Side-chain replacements in an antibody Fv directed at a DUF4351 domain

A phenylalanine at the end of a helix is the most distinctive residue of the site examined here, on a DUF4351 domain-containing protein from a Polyangiaceae bacterium. All structures and outcomes were computed rather than measured, with effects on binding predicted from an assessment of modelled interfaces.

Target sequence: MNTQEIMDRFQREAELRGERRGELRGELRGELRGRRNTILHLLRRKFGELPPNIAARIQAANADMLEKLEDKLLFASSLDEVFAP

Starting Fv: VH: EVQLVESGGGLVQPGGSLRLSCVASGLTVSDYAMSWVRQAPGKGLEWVSAISAILGKTYYSDSVKGRFTISRDSSMNTLYLQMDSLRVEDTAVYFCARQREYGSSGSSSSVNAFDYWGQGTLVTVSS VL: QSVVTQPPSVSAAPGQKVTISCSGGSFNIGSSSVSWYQQLPGTAPKLLIYDNNKRASGIPDRFSGSKSGTSATLDITGLQTGDEADYYCGTGDSSRKRYVFGGGTKLTVL

Predicted starting complex, target first:
């Protein structure tokens, strides 16, 4: 194997590693975005139009916050109750 | 028209198992929060379990947690309650119920209200 | 025994009014909306009132609900013999991730 063939192989292997990392990051972002959109949909269905600050809080929510909101969403009867501690 | 029809009740020994079914028509089961509610003979209503709309998260009363499993099958449009390790105090009529779809904008309209109920299925746990 | 309490029974003559109370705490009735259900003998429950004071479809206006603090009431006016049933209040408890029903009230129409 000559020098050029070795360099081409390293380049291809580095590209495959970068693509794999990008795919995993994309999947995690997609899962959070999907959960945020579902929670927004369900909140709008339950309470109607949301105040912009509430919509922004959902768009920025991490996985832990989304889990709490999902639980609150089912049993709560007001937006204040959803966001109560 | 919305209809909910429970089945699978019967006589079972303590420690035994049963699976209840609730077949829905006029609604898609996975689009709504659904609950099981039971009523022991001569007693009041007791909430047992719920599964959330779309997300499918499950919740249980303390009295059944770890023994009962709520689930749904979108292809059969059916809600299930798997009941394991049954006790005499689980003897009841079991109803499936749909949670109200939505409230008015800006008000505390209740999604916590059960607007459709099945006829119930009797579970008797006795030796 | 339910953490949300109702009187075990009430009675009145046809044409009269009854009031059924529903008493709870800050984490159930105090924080969440109240619903009311009618259960005629041998039948499944039927939704009467949701969101404290809103009537379900087809429910006549002689049924009304209200909530104040940690208590709620169902008023039934112009009593009819067909109103003889068990009545339950219900509410969510989001802090404990559950629903809770009152113990039920048996209405007898004399």
């Amino acid at each position: 194997m000559n020098t050029q063939e070795i360099m081409d192989r390293f380049q291809r292997e580095a590209e495959l590693r970068g693509e794999r990392r990008g795919e995993l990051r994309g999947e995690l972002r997609g899962e959070l975005r999907g959960r945020r959109n579902t929670i927004l949909h369900l909140l709008r269905r339950k309470f109607g139009e949301l105040p912009p600050n509430i919509a922004a809080r959902i768009q920025a929510a991490n996985a832990d916050m989304l889990e709490k909101l999902e639980d609150k969403l089912l049993f709560a009867s007001s937006l204040d109750e959803v966001f109560a501690p | 028209e919305v209809q909910l029809v429970e089945s699978g009740g019967g006589l079972v020994q303590p420690g035994g198992s049963l699976r209840l079914s609730c077949v829905a028509s006029g609604l898609t089961v996975s689009d709504y929060a659904m609950s099981w509610v039971r009523q022991a003979p001569g007693k009041g209503l007791e909430w047992v379990s719920a599964i959330s709309a779309i997300l499918g998260k499950t919740y249980y009363s303390d009295s059944v947690k770890g023994r009962f499993t709520i689930s749904r099958d979108s292809s059969m449009n059916t809600l299930y309650l798997q009941m394991d390790s049954l006790r005499v105090e689980d003897t009841a009529v079991y109803f499936c119920a749909r949670q109200r779809e939505y409230g008015s904008s800006g008000s505390s309209s209740s999604v916590n209200a059960f607007d459709y109920w099945g006829q119930g299925t009797l579970v008797t746990v006795s030796s | 025994q339910s953490v949300v309490t109702q009187p075990p029974s009430v009675s009145a003559a046809p044409g009269q009014k009854v009031t059924i109370s529903c008493s709870g705490g800050s984490f159930n009735i105090g924080s969440s909306s109240v619903s009311w259900y009618q259960q005629l003998p041998g039948t499944a429950p039927k939704l009467l009132i949701y969101d404290n004071n809103k009537r379900a479809s087809g429910i006549p206006d002689r049924f009304s609900g209200s909530k104040s603090g940690t208590s709620a009431t169902l008023d039934i006016t112009g009593l009819q013999t067909g109103d003889e049933a068990d009545y339950y209040c219900g509410t969510g408890d989001s802090s404990r991730k559950r629903y809770v029903f009152g113990g039920g009230t048996k209405l007898t129409v004399l």

Numbering is sequential along each chain; antibody residues are marked VH or VL, and unmarked residues belong to the target. In the starting model, both chains surrounded that phenylalanine, Phe75. CDR-H2 lay against Thr38, Leu42, Glu70, Asp71 and Leu74, CDR-H3 reached Arg45 and Lys46, and VL serines hydrogen-bonded to Ser77 and Glu81. Each trial was built on and compared with the best design so far, termed the reference.

The first trial changed VL lysine 97 to tyrosine in CDR-L3, and the variant outperformed the starting design in silico. The lysine had packed against Asp71 and Phe75 and formed a salt bridge with Asp71. Tyrosine gave up the bridge but kept both packing contacts and added Lys72, while VL Ser94 gained contact with Ala76. A broad, neutral ring may suit this spot better than a positive charge near Lys72. This variant became the reference.

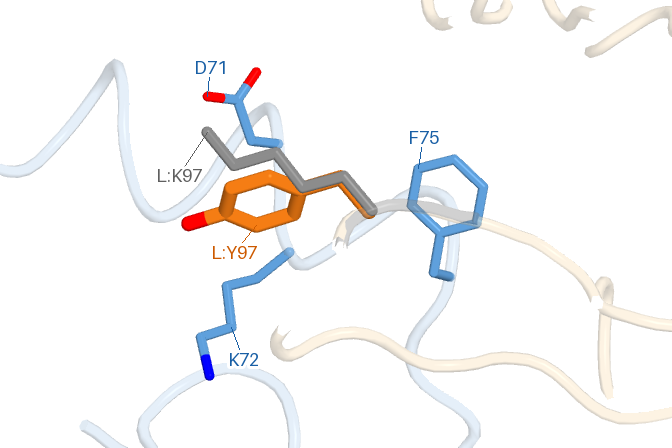
VL lysine 97 to tyrosine beside Asp71, Lys72 and Phe75, with the old side chain gray, the new one orange and target residues blue. In every panel, a dashed line is a polar contact in that particular model; the description keeps to bonds found in a majority of the models.

Two CDR-L3 replacements, VL serine 94 to histidine and VL tyrosine 97 to phenylalanine, were together predicted to be harmful. Histidine still lay against Phe75 and Glu81 but lost the serine's hydrogen bond to Glu81 and its contact with Ala76. Phenylalanine no longer reached Lys72. Either missing hydroxyl could have mattered, and neither replacement was kept.

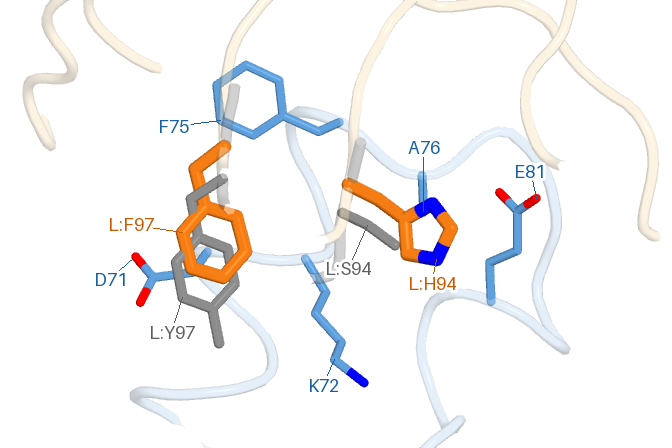
VL serine 94 to histidine and tyrosine 97 to phenylalanine, with Asp71, Lys72, Phe75, Ala76 and Glu81.

With VH glutamate 101 to valine in CDR-H3, the Fv was expected to be a much weaker binder. The glutamate had packed against Arg45 and formed a salt bridge with it, which a short, uncharged valine cannot do. Losing that pairing is a plausible cause, although the variant could not be placed reliably on the target. The glutamate was retained.

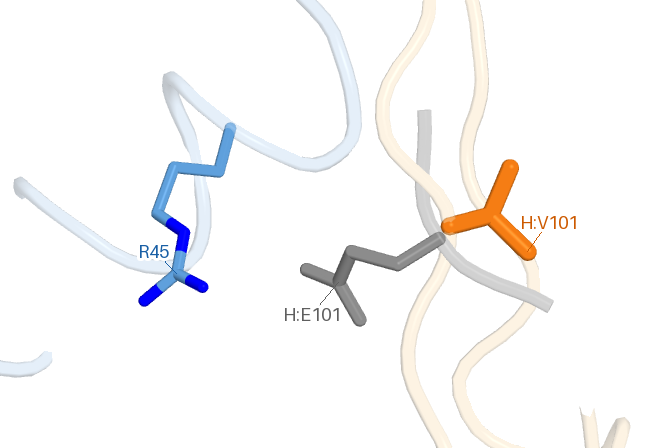
VH glutamate 101 to valine beside Arg45.

Further along CDR-H3, VH tyrosine 102 to asparagine with VH serine 109 to arginine left predicted binding about the same. Asparagine preserved the packing on Arg45 and the hydrogen bond to its backbone, losing only the contact with Lys46. Arginine, like the serine, merely grazed the target. The tyrosine ring appeared dispensable, but the reference stood.

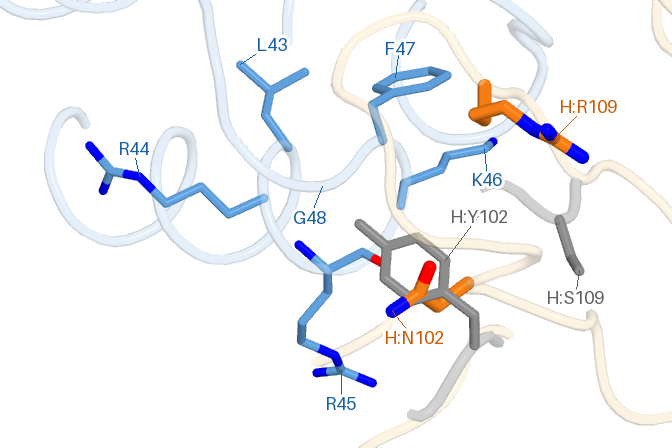
VH tyrosine 102 to asparagine and serine 109 to arginine, with target residues Leu43 to Gly48.

Combining VH tyrosine 59 to aspartate in CDR-H2 with VL tyrosine 99 to methionine in CDR-L3 was computed to be strongly unfavorable. VH Tyr59 had hydrogen-bonded to Asp71 and packed against Asp71, Leu74 and Phe75, whereas VL Tyr99 only brushed Phe75 in this reference. Aspartate would remove a ring and bring negative charge toward Asp71. That explanation remained tentative, since two residues changed and no dependable pose emerged. Both tyrosines stayed.

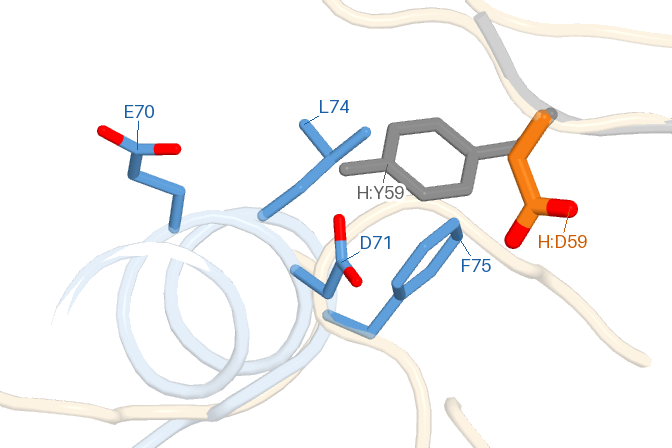
VH tyrosine 59 to aspartate, laid onto the earlier design's pose, with Glu70, Asp71, Leu74 and Phe75.

VH leucine 55 to isoleucine in CDR-H2, together with VL glycine 92 to serine in CDR-L3, was predicted to be helpful. Isoleucine kept the leucine's contacts with Thr38, Leu42 and Glu70. Where glycine had scarcely met Phe75, serine packed against it and hydrogen-bonded to its backbone. The new bond may have offset the loss of packing by VH Trp47 on Phe75 and VL Tyr97 on Lys72, though neither replacement was tested alone. Both entered the reference.

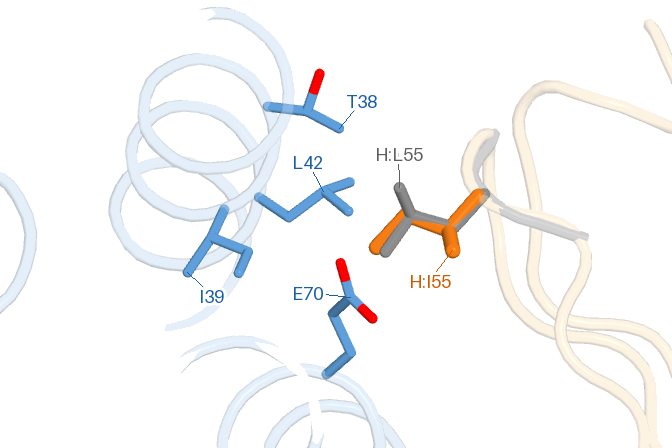
VH leucine 55 to isoleucine, with Thr38, Ile39, Leu42 and Glu70.

A variant carrying VH serine 52 to aspartate in CDR-H2 and VL tyrosine 99 to valine greatly underperformed in silico and was discarded. The serine had rested on Leu74, while the tyrosine hydrogen-bonded to the Leu74 backbone and packed against Phe75. A carboxylate would be poorly accommodated beside leucine, and valine offers neither ring nor hydroxyl. Without a trustworthy model of the complex, both explanations remained conjectural.

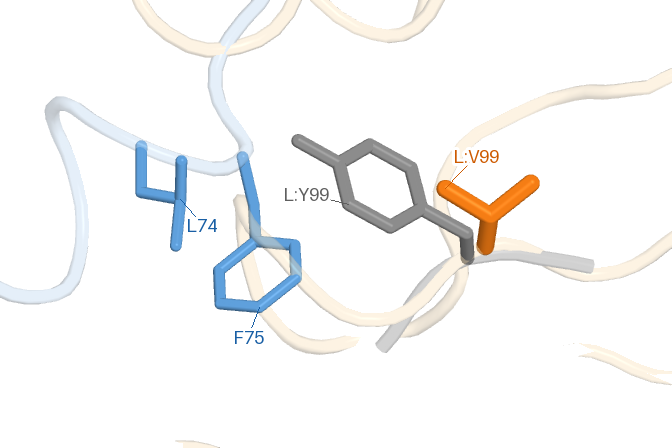
VL tyrosine 99 to valine, laid onto the earlier design's pose, with Leu74 and Phe75.

Pairing VH serine 52 to phenylalanine with VH glutamate 101 to valine gave a design expected to be a weaker binder. Phenylalanine extended the serine's contact with Leu74 to Leu42 and Leu73, and valine also settled on Leu74. However, the salt bridge to Arg45 disappeared, VH Asp31 lost its backbone hydrogen bond to that residue, and VH Ile55 left Thr38 and Leu42. The added hydrophobic contact apparently did not repay these losses, and the reference was unchanged.

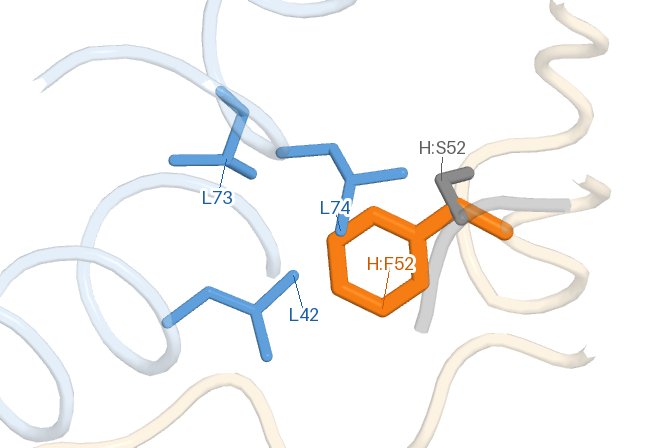
VH serine 52 to phenylalanine, with Leu42, Leu73 and Leu74.

The next trial introduced VH glutamine 99 to tyrosine in CDR-H3 and VL serine 33 to leucine in CDR-L1, a combination computed to be favorable. Glutamine had only skimmed Lys46 and Leu74, whereas tyrosine packed against Leu74 and Phe75, and VH Trp47 returned to Phe75. Leucine gave up the serine's hydrogen bonds to Ser77, and VH Lys57 lost its salt bridge with Glu70. Better coverage of the hydrophobic patch may have outweighed these costs, although the replacements were not separated. The pair was carried forward.

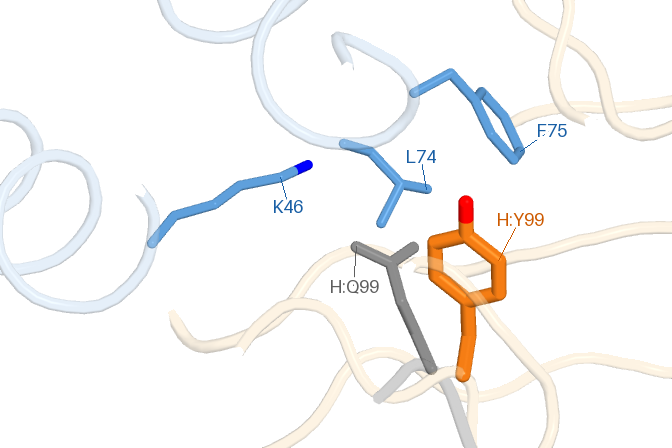
VH glutamine 99 to tyrosine, with Lys46, Leu74 and Phe75.

VL leucine 33 to isoleucine, made alongside VL serine 94 to lysine, underperformed the new reference in silico. Both residues at VL position 33 made only glancing contact with Ser77. Lysine exchanged the serine's hydrogen bond to Glu81 for a salt bridge but lost the packing on Phe75, and VL Ser31 lost its own bond to Glu81. A small hydroxyl may fit here better than a long charged chain. Neither replacement was adopted.

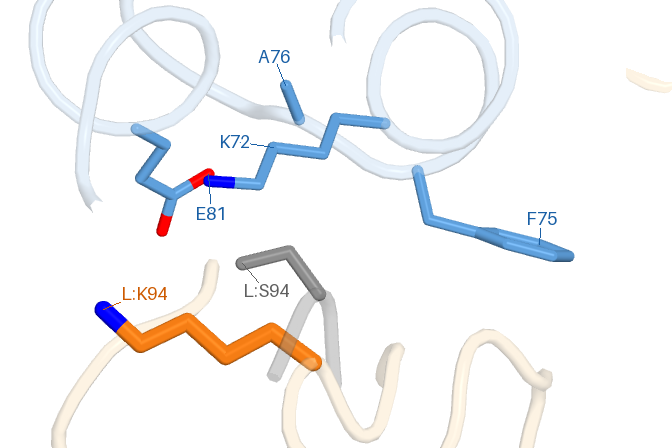
VL serine 94 to lysine, with Lys72, Phe75, Ala76 and Glu81.

The replacements VH isoleucine 55 to tyrosine and VH glutamate 101 to phenylalanine were jointly predicted to be harmful. Tyrosine kept Glu70 but abandoned Thr38 and Leu42 for Arg35. Phenylalanine packed against Leu42, Leu73 and Leu74, at the cost of the glutamate's salt bridge, which in this reference involved Lys46. As with valine, hydrophobic contact seemed a poor substitute for the charge, though the tyrosine could share responsibility. The pair was dropped.

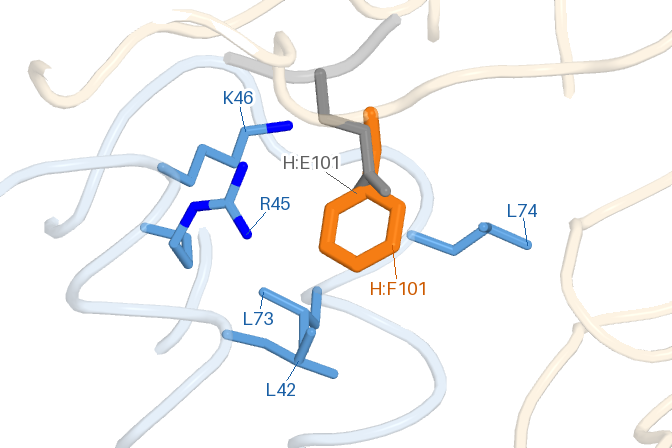
VH glutamate 101 to phenylalanine, with Leu42, Arg45, Lys46, Leu73 and Leu74.

In CDR-H3, VH serine 109 to leucine with VH serine 110 to arginine was predicted to be harmless but no improvement. Both serines lay at the fringe of the interface, as did the leucine. Arginine packed against Phe47 and hydrogen-bonded to the Ser77 backbone. These new contacts did not explain the neutral result, and the serines were kept.

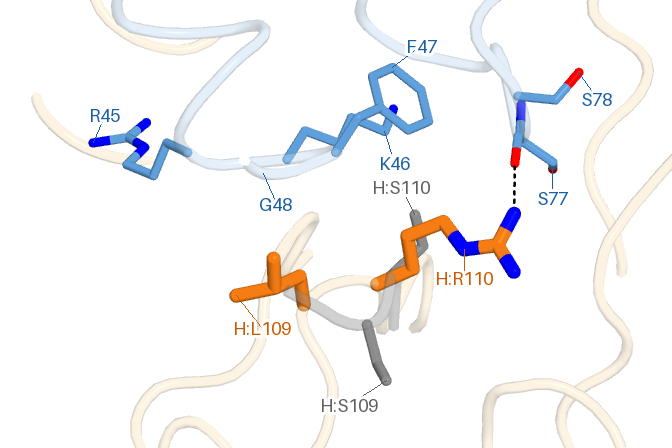
VH serine 110 to arginine and serine 109 to leucine, with Arg45, Lys46, Phe47, Gly48, Ser77 and Ser78.

Making VH tyrosine 102 to alanine and, in CDR-L1, VL serine 32 to alanine was computed to be roughly neutral. VH Ala102 still packed against Arg45, again suggesting that the ring contributed little. VL Ala32 lost the hydrogen bond to Ser77, but VL Ser92 formed one, perhaps in compensation. The reference remained in place.

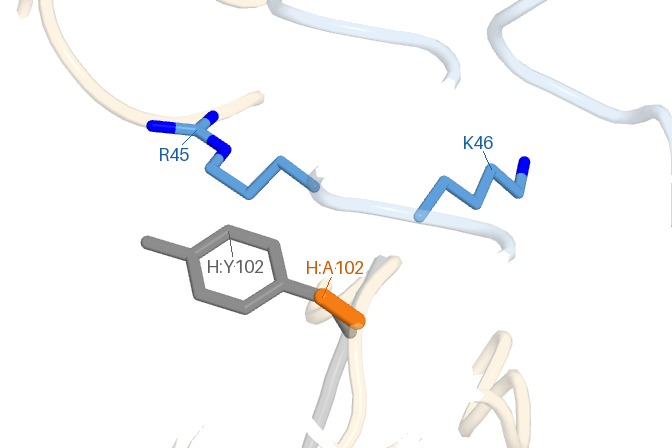
VH tyrosine 102 to alanine, with Arg45 and Lys46.

On its own, VH serine 109 to glutamate performed about as well as the reference in silico and was not adopted. Like serine, glutamate hardly reached Lys46, and no salt bridge formed. The tolerance of arginine, leucine and glutamate suggested that this position lay largely outside the interface.

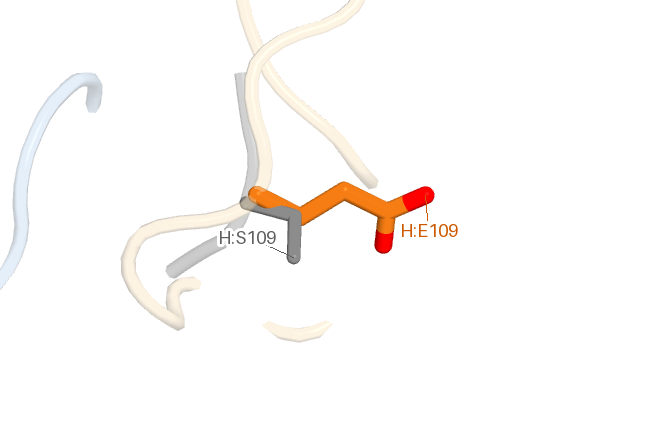
VH serine 109 to glutamate, with no target residue close enough to be drawn.

The single replacement VH tyrosine 99 to arginine was computed to be unfavorable. It removed the packing against Leu74 and Phe75 and placed a positive charge near Lys46, while VH Asn112 lost hydrogen bonds to Lys46 and Ser77. Both lost packing and repulsion probably contributed, and the tyrosine was retained.

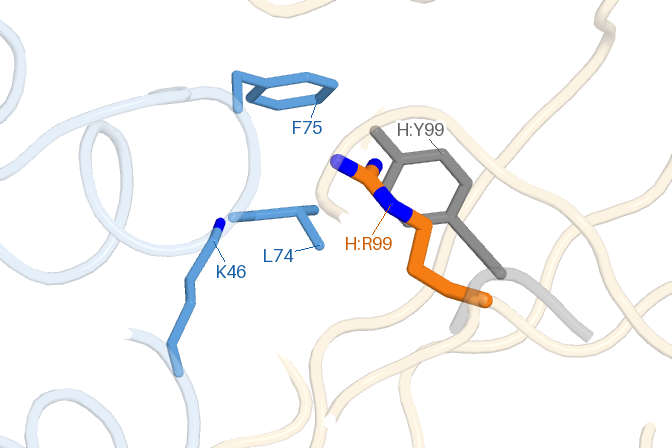
VH tyrosine 99 to arginine, with Lys46, Leu74 and Phe75.

With VH isoleucine 54 to threonine in CDR-H2 and VL serine 95 to asparagine in CDR-L3, the Fv was expected to be a weaker binder. Isoleucine had lightly touched Thr38, His41 and Leu42, and threonine packed against Thr38. Asparagine lost the serine's faint contact with Lys72. These small shifts explained little, although VL Ser94 also left Phe75 and hydrogen bonds to Ser77 and Glu81 were lost elsewhere. Neither replacement was kept.

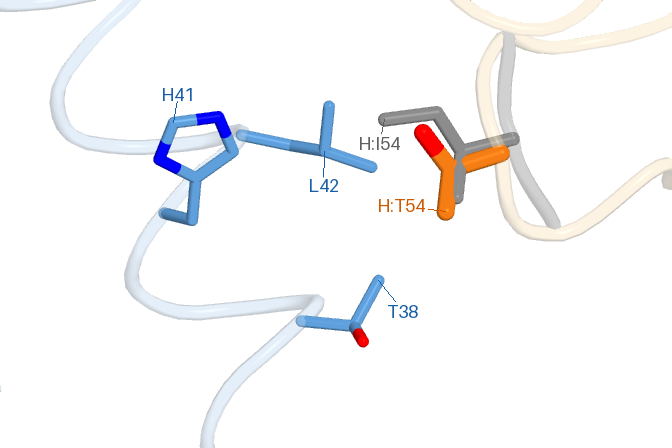
VH isoleucine 54 to threonine, with Thr38, His41 and Leu42.

The best design overall was therefore that of the ninth trial, carrying VH Ile55 and Tyr99 with VL Leu33, Ser92 and Tyr97. It far outperformed the starting Fv in silico, and its interface was modelled with confidence.

Final Fv: VH: EVQLVESGGGLVQPGGSLRLSCVASGLTVSDYAMSWVRQAPGKGLEWVSAISAIIGKTYYSDSVKGRFTISRDSSMNTLYLQMDSLRVEDTAVYFCARYREYGSSGSSSSVNAFDYWGQGTLVTVSS VL: QSVVTQPPSVSAAPGQKVTISCSGGSFNIGSSLVSWYQQLPGTAPKLLIYDNNKRASGIPDRFSGSKSGTSATLDITGLQTGDEADYYCGTSDSSRYRYVFGGGTKLTVL

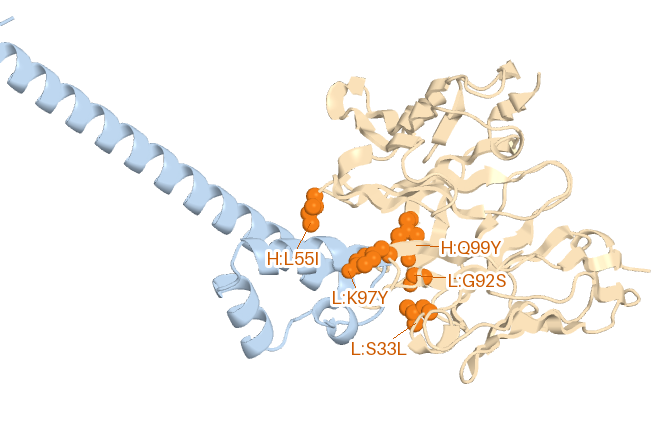
The final complex, with the target pale blue, the Fv pale orange and side chains differing from the start as orange spheres.

Taken together, the predictions favored aromatic coverage of Leu74 and Phe75 by VH Tyr59, VH Tyr99 and VL Tyr99, with VL Tyr97 lying over Asp71 and Lys72. They supported an acidic residue at VH position 101 facing Arg45 or Lys46, an aliphatic one at VH position 55 against Thr38 and Leu42, and small hydroxyl side chains at VL positions 92 and 94 for the Phe75 backbone and Glu81. VH positions 102 and 109 appeared permissive. The predictions argued against removing the charge of VH Glu101, placing a positive charge at VH position 99 and, on evidence from paired replacements only, introducing aspartate at VH position 52 or 59 or losing the ring of VL Tyr99.